# Maturing a Nanobody Interface on a Bacterial Cupin

## The starting design

The target was a cupin from Alphaproteobacteria, possibly one domain of a longer protein; cupins are named for their barrel-shaped fold. The binder was a nanobody of 113 residues, numbered sequentially along the chain.

Target sequence: MALQHAKSGEVIHLGALAPERGAAGTAALVKSDRFEAIHLVVPAGSTIPPHHVAGYLTLHCLEGRVTLGPTNIALGAGDWVYLERGDQHSVQGIEDARLLLTILFDTPPTP

Starting binder sequence: QVQLVESGGGLVQPGRSLRLSCAASGYRSIKYYEAWYRQAPGKQRELVASIDIFGKTKYADSVKGRFTISRDNGKNTVYLQMNSLKPEDTAVYYCNVNRGEYWGQGTQVTVSS

Computed backbone of the complex, before any changes:
């Protein structure tokens, strides 16, 4: 079941996502040729293993608390970090967490 | 352009094994849901196995204990190990990323004498 992506100019309230936007689970909010925004849902005790992405990324912790491995970077609500391309980090939930992940692609997708 | 390419299908005898691969070329983002589906002639496409962003797996009852889904994030590839194959496993197998955002074109698996 595909989730509804945000339209240009549409205001998304990240503090209270609607169910059709993936409030219960990780899903893309926006996908474009230049960037992608993903709402990450990370329950306490869960770990997202490292993933390869083609670009720089930022993480903004919206609620809860996570740590990024292997470096043990901690993010709580309101915290933001960027990671260089090629840096792969796991994300471990310490408290039930939600984050905004934005991926900034190095190049446009090949047609 | 994102392209999911399945491979590893073929014709095999009952009781044998096959390993399917799905390579995601041009995919630049996080795969937070990866799955194998299959469709036999005249039937609806059905979920065979899935693996979520945490590595948690689910299987159709008909394949539990025989099939294993796994992934290699370094190779951007998801696998389906199919052991103890039965004629009822005959189908076109499709890989799926992010709950229907992308589908492969399918690979045929035929199990017969």
């Amino acid at each position: 079941m595909a989730l509804q992506h945000a339209k240009s100019g549409e205001v998304i309230h990240l503090g209270a996502l609607a169910p059709e936007r993936g409030a219960a689970g990780t899903a893309a909010l926006v996908k474009s040729d230049r960037f992608e925004a993903i709402h990450l849902v990370v329950p306490a005790g869960s770990t997202i293993p490292p993933h390869h992405v083609a670009g720089y990324l930022t993480l903004h912790c919206l609620e809860g608390r996570v740590t990024l491995g292997p470096t043990n970077i901690a993010l709580g609500a309101g915290d933001w970090v960027y990671l260089e391309r090629g840096d792969q980090h796991s994300v471990q939930g310490i408290e039930d967490a939600r984050l905004l992940l934005t991926i900034l692609f190095d190049t446009p997708p090949t047609p | 352009q994102v392209q999911l390419v399945e491979s590893g299908g073929g014709l095999v005898q009952p009781g044998r094994s096959l390993r399917l691969s799905c390579a995601a070329s041009g995919y630049r983002s996080i795969k937070y849901y990866e799955a194998w589906y299959r469709q036999a002639p005249g039937k609806q496409r059905e979920l065979v196995a899935s693996i979520d962003i945490f590595g948690k797996t689910k299987y159709a009852d008909s394949v539990k204990g025989r099939f294993t889904i796994s992934r290699d994030n370094g190779k951007n590839t998801v696998y389906l190990q199919m052991n103890s194959l039965k004629p009822e496993d005959t189908a076109v197998y499709y890989c799926n990323v992010n709950r229907g955002e992308y589908w492969g074109q399918g690979t045929q698996v035929t199990v017969s004498s």

Every structure and outcome below is a structure prediction model's view of the interface; none was measured in a laboratory. Each trial altered the best design so far, and edits were carried forward only when the prediction placed them ahead.

The starting binder sat mainly on its first and second loops (CDR1 and CDR2). In CDR1, R28 lay against the target's A54, F105 and P109, and its side chain hydrogen-bonded to the backbone of D33 and T107. S29 hydrogen-bonded to E36, I30 rested on H51 and L101, and Y32 covered T26 and A27. In CDR2, I53 met I48, while F54 lay over V42, P43, S46 and I48. From CDR3, E101 formed a salt bridge with the target's K31, beside Y102.

## Trial 1: E101D + Y102H

Both edits fell in CDR3, where E101 held the target's K31 through a salt bridge and Y102 leaned on the same lysine. The predicted affinity of the E101D + Y102H variant, set against the best design so far, came out about even. Neither D101 nor H102 kept a steady contact with the target, though I53 gained one with H51. The best design was left unchanged. Aspartate is shorter than glutamate, which may explain the lost salt bridge.

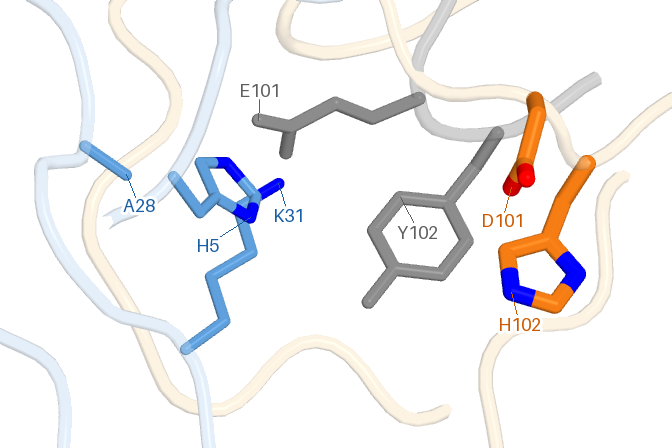
E101D + Y102H, with the target's H5, A28 and K31; the old side chains are gray, the new ones orange and the target's residues blue. Only one of the repeated predictions is pictured each time, with dashes for its possible hydrogen bonds; the text follows the consensus of the predictions, so the two can differ.

## Trial 2: I53S + Y102F

In CDR2, I53 rested on the target's I48; in CDR3, Y102 lay against K31. Introduced into the best design so far, I53S + Y102F was predicted to produce a large loss in binding to the target. The model gave no trustworthy placement for either new residue. Small, polar serine probably suits the greasy neighborhood of I48 poorly, but the pairing leaves each edit's share unknown.

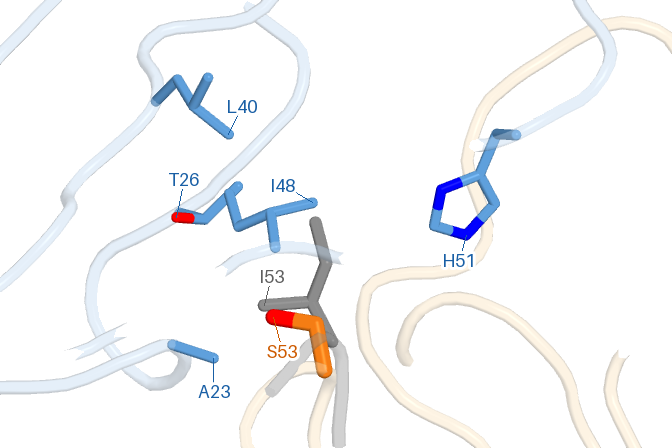
Close-up of I53S, with the target's A23, T26, L40, I48 and H51.

## Trial 3: I30M

The CDR1 residue I30 sat against the target's H51 and L101, and here methionine replaced it. The binder with I30M was predicted to bind the target far less avidly than the best design so far. M30 could not be placed reliably, so its contacts offer no explanation for so large a drop between two hydrophobic residues.

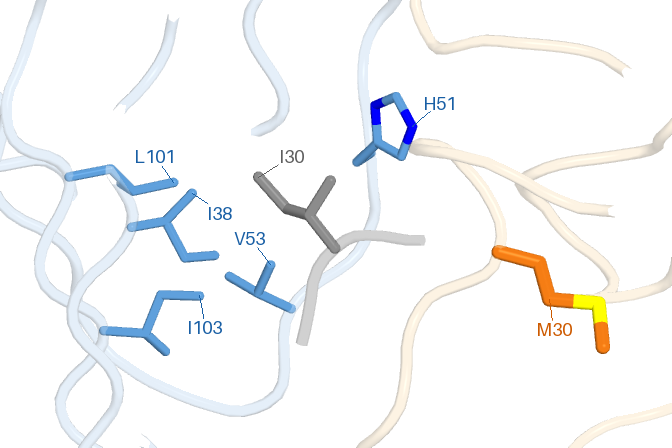
Close-up of I30M, laid onto the earlier design's pose, with the target's I38, H51, V53, L101 and I103.

## Trial 4: Y27K

At the start of CDR1, Y27 came near the target's K31 without a firm contact. The predicted affinity of the Y27K variant, set against the best design so far, came out far behind. The position of K27 was too uncertain to read. A likely reason is charge: the edit brings a second positive group toward the target's lysine.

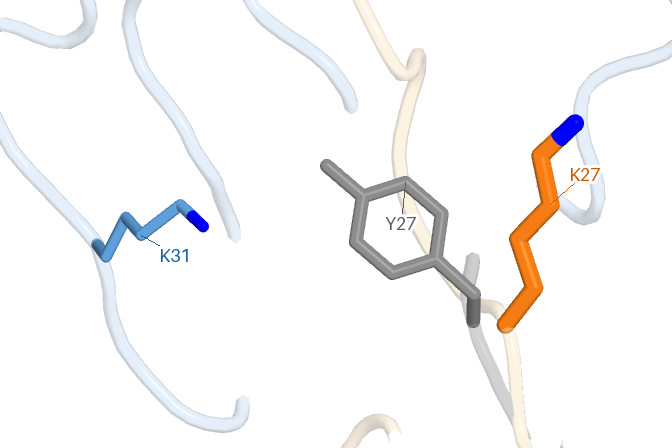
Close-up of Y27K, with the target's K31.

## Trial 5: K31M

The binder's own K31, in CDR1, only skirted the target's H51. Introduced into the best design so far, K31M was predicted to produce a gain in binding to the target, and it was carried forward. The backbone of M31 now hydrogen-bonded to H51. Elsewhere, N73 reached H51 and the side chain of R99 bonded to the backbone of T26, while I30 lost L101. Since M31's new bond came from its backbone, the contacts do not show what the methionine side chain itself contributed.

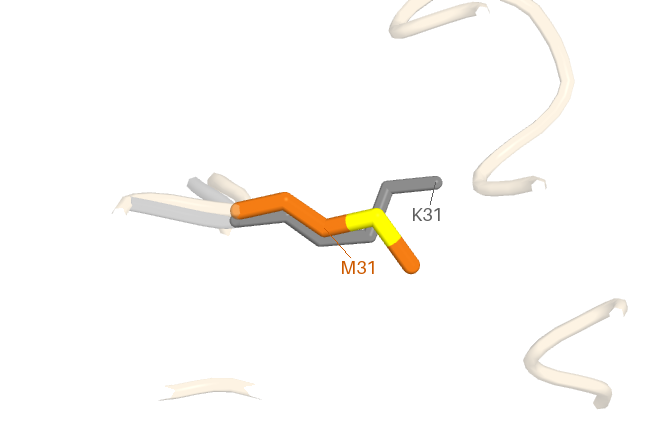
Close-up of K31M, where no target residue is close enough to be drawn.

## Trial 6: F54L + N98D

In CDR2, F54 spread over the target's V42, P43, S46, T47 and I48. In CDR3, N98 stood near K31 without gripping it. The binder with F54L + N98D was predicted to bind the target more avidly than the best design so far, and both edits were carried forward. L54 kept P43, S46 and I48, while D98 formed a salt bridge with the target's K31. That pairing of opposite charges is a plausible source of the gain, though the edits were not separated.

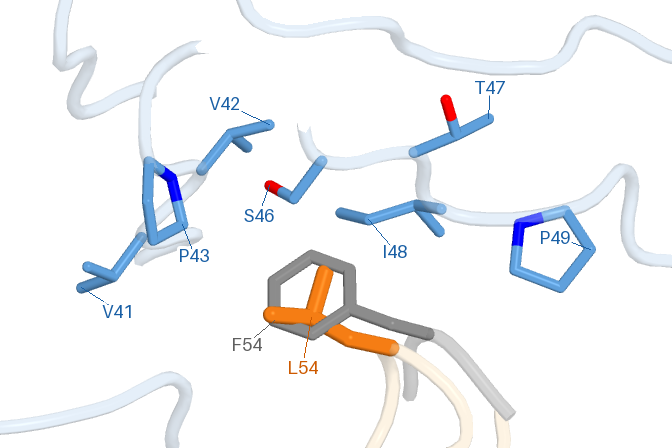
Close-up of F54L, with the target's V41, V42, P43, S46, T47, I48 and P49.

## Trial 7: R28G + M31P

Both edits lay in CDR1. R28 hydrogen-bonded through its side chain to the backbone of the target's D33 and lay on F105; M31 came close to H51. The predicted affinity of the R28G + M31P variant, set against the best design so far, came out behind. G28 kept only a backbone-to-backbone bond with A54, P31 touched H51, and Y32 lost its hydrogen bond to A28. Glycine has no side chain with which to replace arginine's contacts, a probable part of the loss.

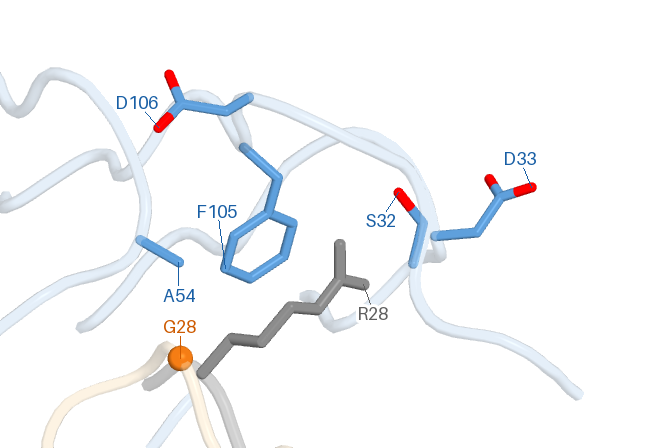
Close-up of R28G, with the target's S32, D33, A54, F105 and D106.

## Trial 8: I53R

By now I53 touched both T26 and I48 of the target, and this edit put arginine there. Introduced into the best design so far, I53R was predicted to produce a large loss in binding to the target. No dependable position emerged for R53. A long, charged side chain is probably a poor substitute for isoleucine beside I48.

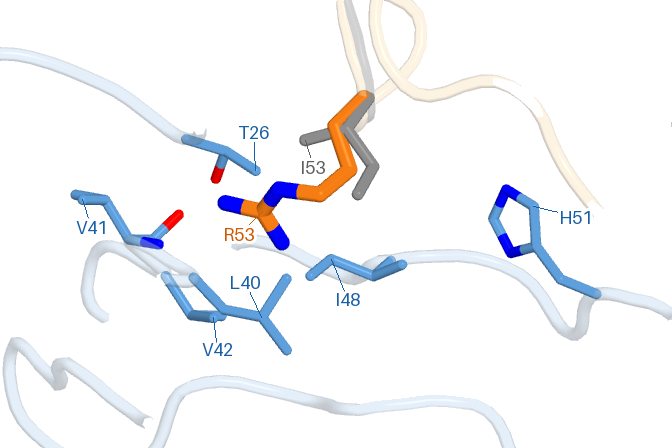
Close-up of I53R, laid onto the earlier design's pose, with the target's T26, L40, V41, V42, I48 and H51.

## Trial 9: G100V + Y102F

In CDR3, G100 passed near the target's M1 and A2, and Y102 near K31, neither with a firm contact. The binder with G100V + Y102F was predicted to bind the target far less avidly than the best design so far. V100 lay against H5 and F102 touched nothing steadily, while I30 lost I38 and L101. The added bulk at position 100 may have disturbed the fit, but the two edits cannot be told apart.

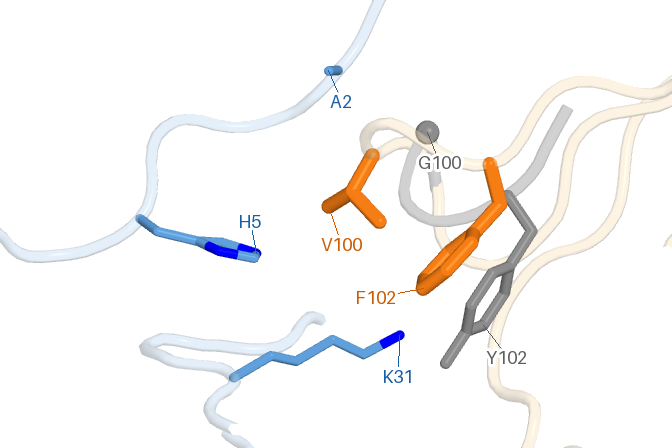
G100V + Y102F, with the old binder laid onto the new pose and the target's A2, H5 and K31.

## Trial 10: R28K + E101Q

R28 still bonded to the backbone of the target's D33 and rested on F105. E101 hydrogen-bonded to H5 and lay along K31. The predicted affinity of the R28K + E101Q variant, set against the best design so far, came out behind. K28 kept F105 and met A54 but lost the bond to D33; Q101 kept K31 but lost the bond to H5. Those two missing hydrogen bonds may account for the drop, in unknown proportion.

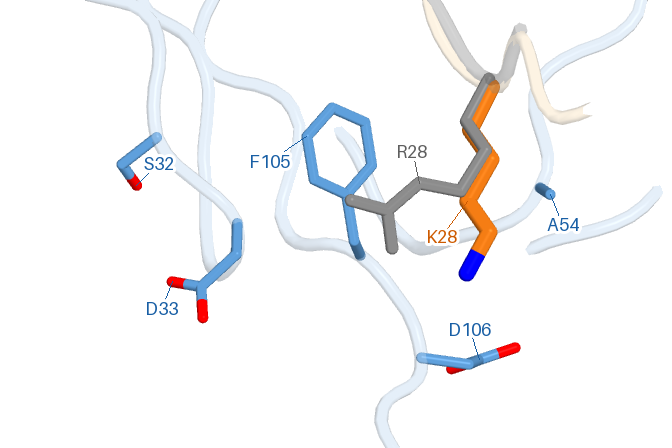
Close-up of R28K, with the target's S32, D33, A54, F105 and D106.

## Trial 11: I30F

I30 now touched the target's I38, H51 and L101, and phenylalanine took its place. Introduced into the best design so far, I30F was predicted to produce a loss in binding to the target. F30 held all three contacts and added V53 and I103, while D98 no longer lay against K31. The wider contact at position 30 does not explain the loss.

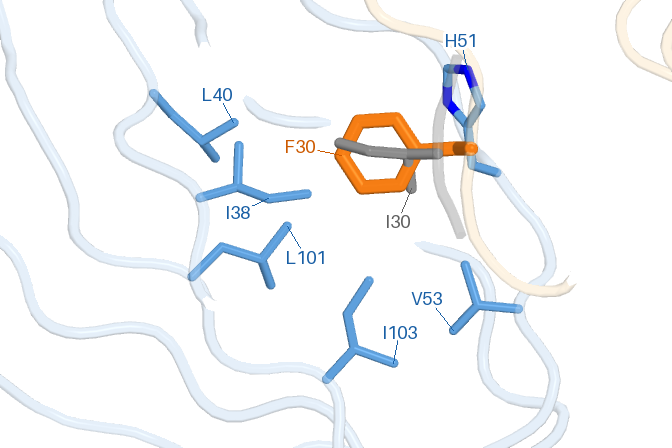
Close-up of I30F, with the target's I38, L40, H51, V53, L101 and I103.

## Trial 12: R28P

This edit replaced R28, with its hydrogen bond to the backbone of the target's D33 and its contact with F105, by proline. The binder with R28P was predicted to bind the target far less avidly than the best design so far. P28 still touched F105, but the bond to D33 was gone, and D98 no longer lay against K31. Proline's side chain cannot hydrogen-bond, which probably contributed.

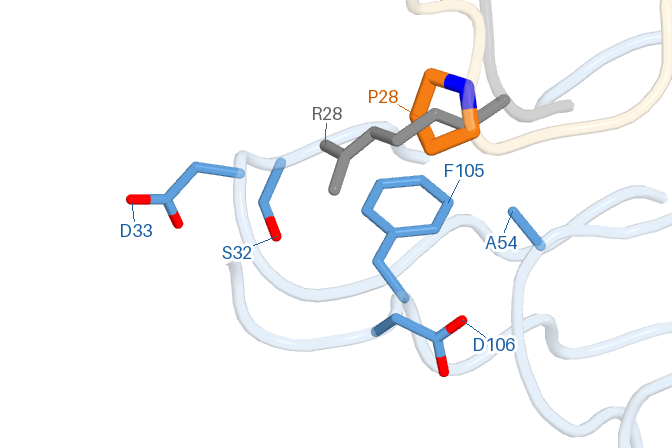
Close-up of R28P, with the target's S32, D33, A54, F105 and D106.

## Trial 13: S29Y + Y32F

S29 hydrogen-bonded to the target's E36. Y32 covered T26, A27 and A28, and its side chain bonded to the backbone of A28. The predicted affinity of the S29Y + Y32F variant, set against the best design so far, came out far behind. Y29 spread over K31, E36 and F105 and bonded to the backbone of S32. F32 kept its three neighbors but, lacking a hydroxyl, lost the bond to A28. That loss may matter, though the bulkier Y29 is equally suspect.

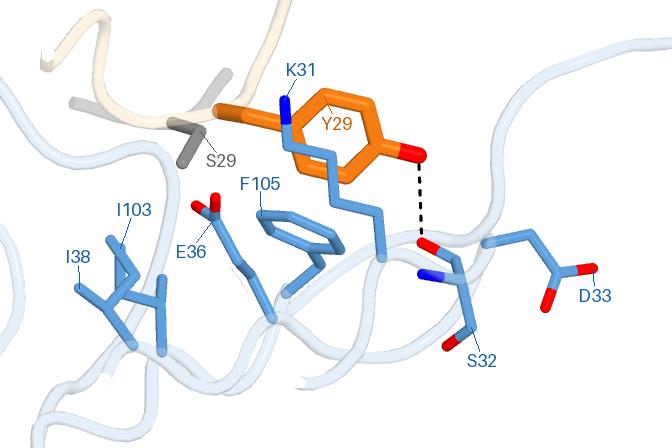
Close-up of S29Y, with the target's K31, S32, D33, E36, I38, I103 and F105.

## Trial 14: D98E + E101D

Two acids in CDR3 changed length: D98 formed a salt bridge with the target's K31, and E101 bonded to H5 while lying on K31. Introduced into the best design so far, D98E + E101D was predicted to produce a large loss in binding to the target. Both new residues formed salt bridges with K31, and D101 kept H5. The binder shifted, however, and R28 lost D33 and F105 while S29 lost E36. Those losses in CDR1 may outweigh the intact charge pairing.

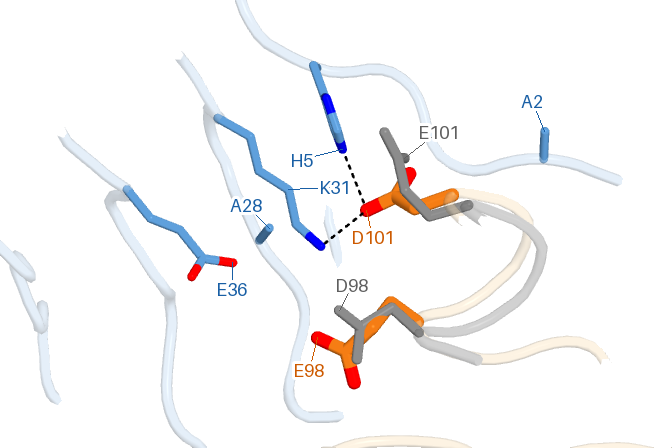
Close-up of D98E + E101D, with the target's A2, H5, A28, K31 and E36.

## Trial 15: I30S + G100I

I30 rested on the target's I38, H51 and L101, while G100 passed close to M1 and A2. The binder with I30S + G100I was predicted to bind the target far less avidly than the best design so far. Neither replacement could be located with confidence. Serine offers little hydrophobic surface for I38 and L101, a likely handicap, but the share due to G100I is unknown.

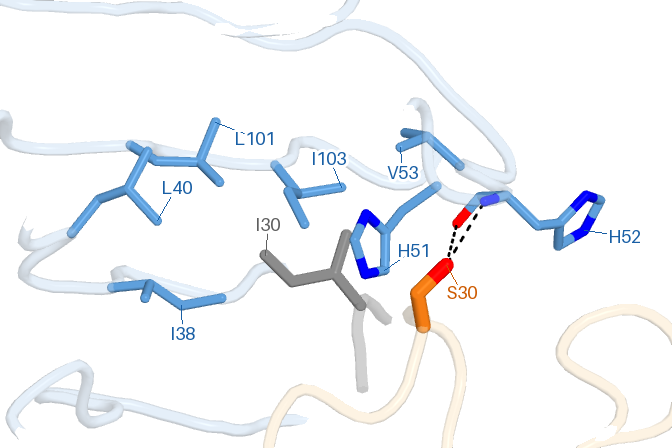
Close-up of I30S, with the target's I38, L40, H51, H52, V53, L101 and I103.

## Trial 16: D98Y

Here tyrosine replaced D98 and its salt bridge with the target's K31. The predicted affinity of the D98Y variant, set against the best design so far, came out far behind. Y98 still lay against K31 and gained a hydrogen bond to E36. Tyrosine carries no negative charge to pair with the lysine, the likeliest reason for the drop.

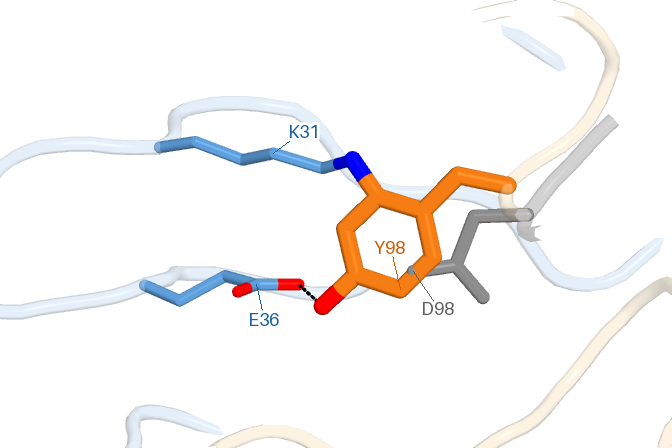
Close-up of D98Y, with the target's K31 and E36.

## Trial 17: R28I + G100Q

R28 again held the backbone of the target's D33 and rested on F105, with G100 near M1 and A2. Introduced into the best design so far, R28I + G100Q was predicted to produce a large loss in binding to the target. I28 touched only A54, Q100 found no steady partner, and E101 lost its bond to H5. Isoleucine cannot replace arginine's hydrogen bond, a probable factor, though G100Q may also have contributed.

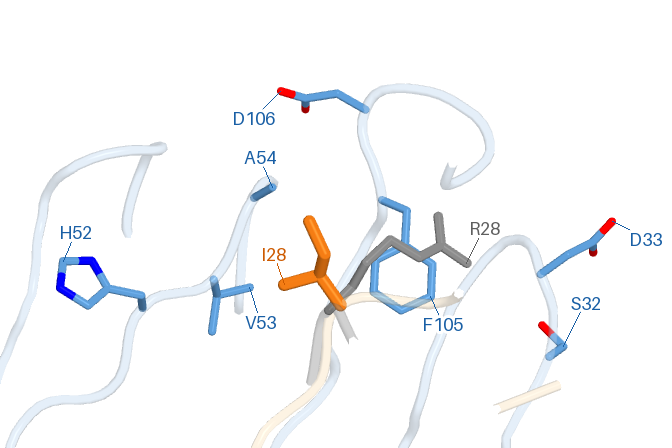
Close-up of R28I, with the target's S32, D33, H52, V53, A54, F105 and D106.

## Trial 18: R99Y + E101D

In CDR3, R99 lay on the target's L3, and E101 bonded to H5 while resting on K31. The binder with R99Y + E101D was predicted to bind the target more avidly than the best design so far, and both edits were carried forward. Y99 covered A27 as well as L3. D101 kept H5 and K31 and added a salt bridge to the lysine. Tyrosine's aromatic face may suit these small hydrophobic neighbors, but the gain belongs to the pair.

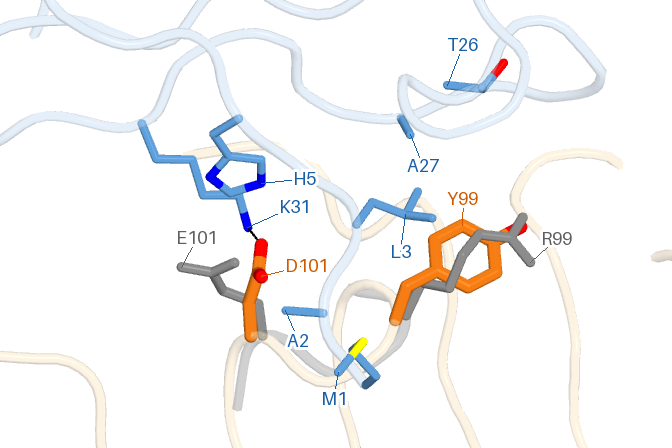
Close-up of R99Y + E101D, with the target's M1, A2, L3, H5, T26, A27 and K31.

## Trial 19: I30D + Y99W

I30 sat among the target's I38, H51 and L101, and the new Y99 lay on L3 and A27. The predicted affinity of the I30D + Y99W variant, set against the best design so far, came out far behind. Neither D30 nor W99 had a reliable position. A charged aspartate probably fares badly beside I38 and L101; the effect of Y99W remains unresolved.

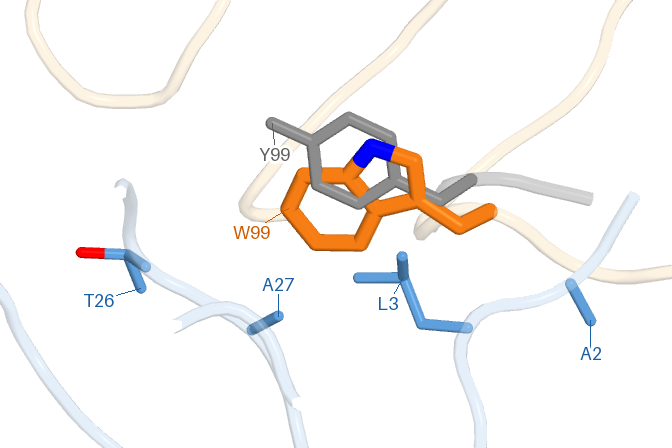
Close-up of Y99W, laid onto the earlier design's pose, with the target's A2, L3, T26 and A27.

## The final design

The design from trial 18 remained the best overall. It carries K31M, F54L, N98D, R99Y and E101D, and its predicted affinity is far ahead of the starting binder's.

Final binder sequence: QVQLVESGGGLVQPGRSLRLSCAASGYRSIMYYEAWYRQAPGKQRELVASIDILGKTKYADSVKGRFTISRDNGKNTVYLQMNSLKPEDTAVYYCNVDYGDYWGQGTQVTVSS

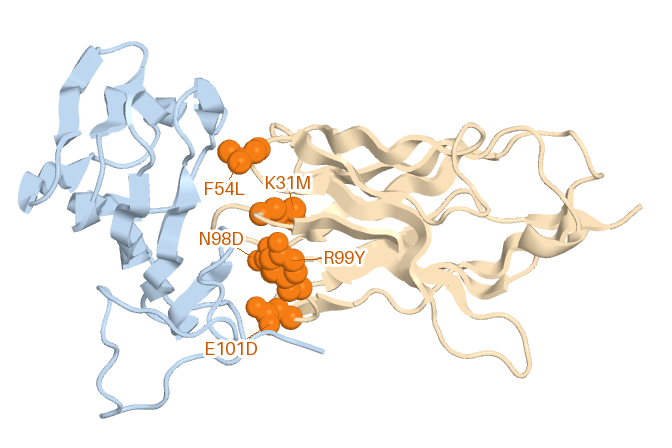
The whole final complex, with the target pale blue, the binder pale orange and the side chains that differ from the start shown as orange spheres.

## What this target wants from a binder

The predictions favor a hydrophobic core flanked by charge and hydrogen bonds. At position 30, isoleucine facing the target's I38, H51 and L101 was preferred. Methionine and phenylalanine each fell behind alone, and serine and aspartate did so in pairs. Position 53 also favors isoleucine, near T26 and I48: arginine failed alone, serine in a pair. Leucine at 54 is compatible with the patch around P43 and S46, though its own effect was never isolated.

Position 28 favors arginine, whose side chain reaches the backbone of D33. Proline alone was costly, and glycine, lysine and isoleucine all appeared in weaker pairs. S29 and Y32, which bond to E36 and the backbone of A28, are best kept, though they were only changed together. Y27 should not become lysine near the target's K31.

That lysine favors acidic partners. Aspartate at 98 was clearly preferred to tyrosine, while the glutamate variant came with a second edit. Aspartate at 101 depends on its surroundings: with different companions it came out even, far behind and ahead. Tyrosine at 99 looks promising over L3 and A27, again only as part of a pair. Substitutions at G100 are best avoided for now, since all three came in losing pairs, none of which isolates its effect.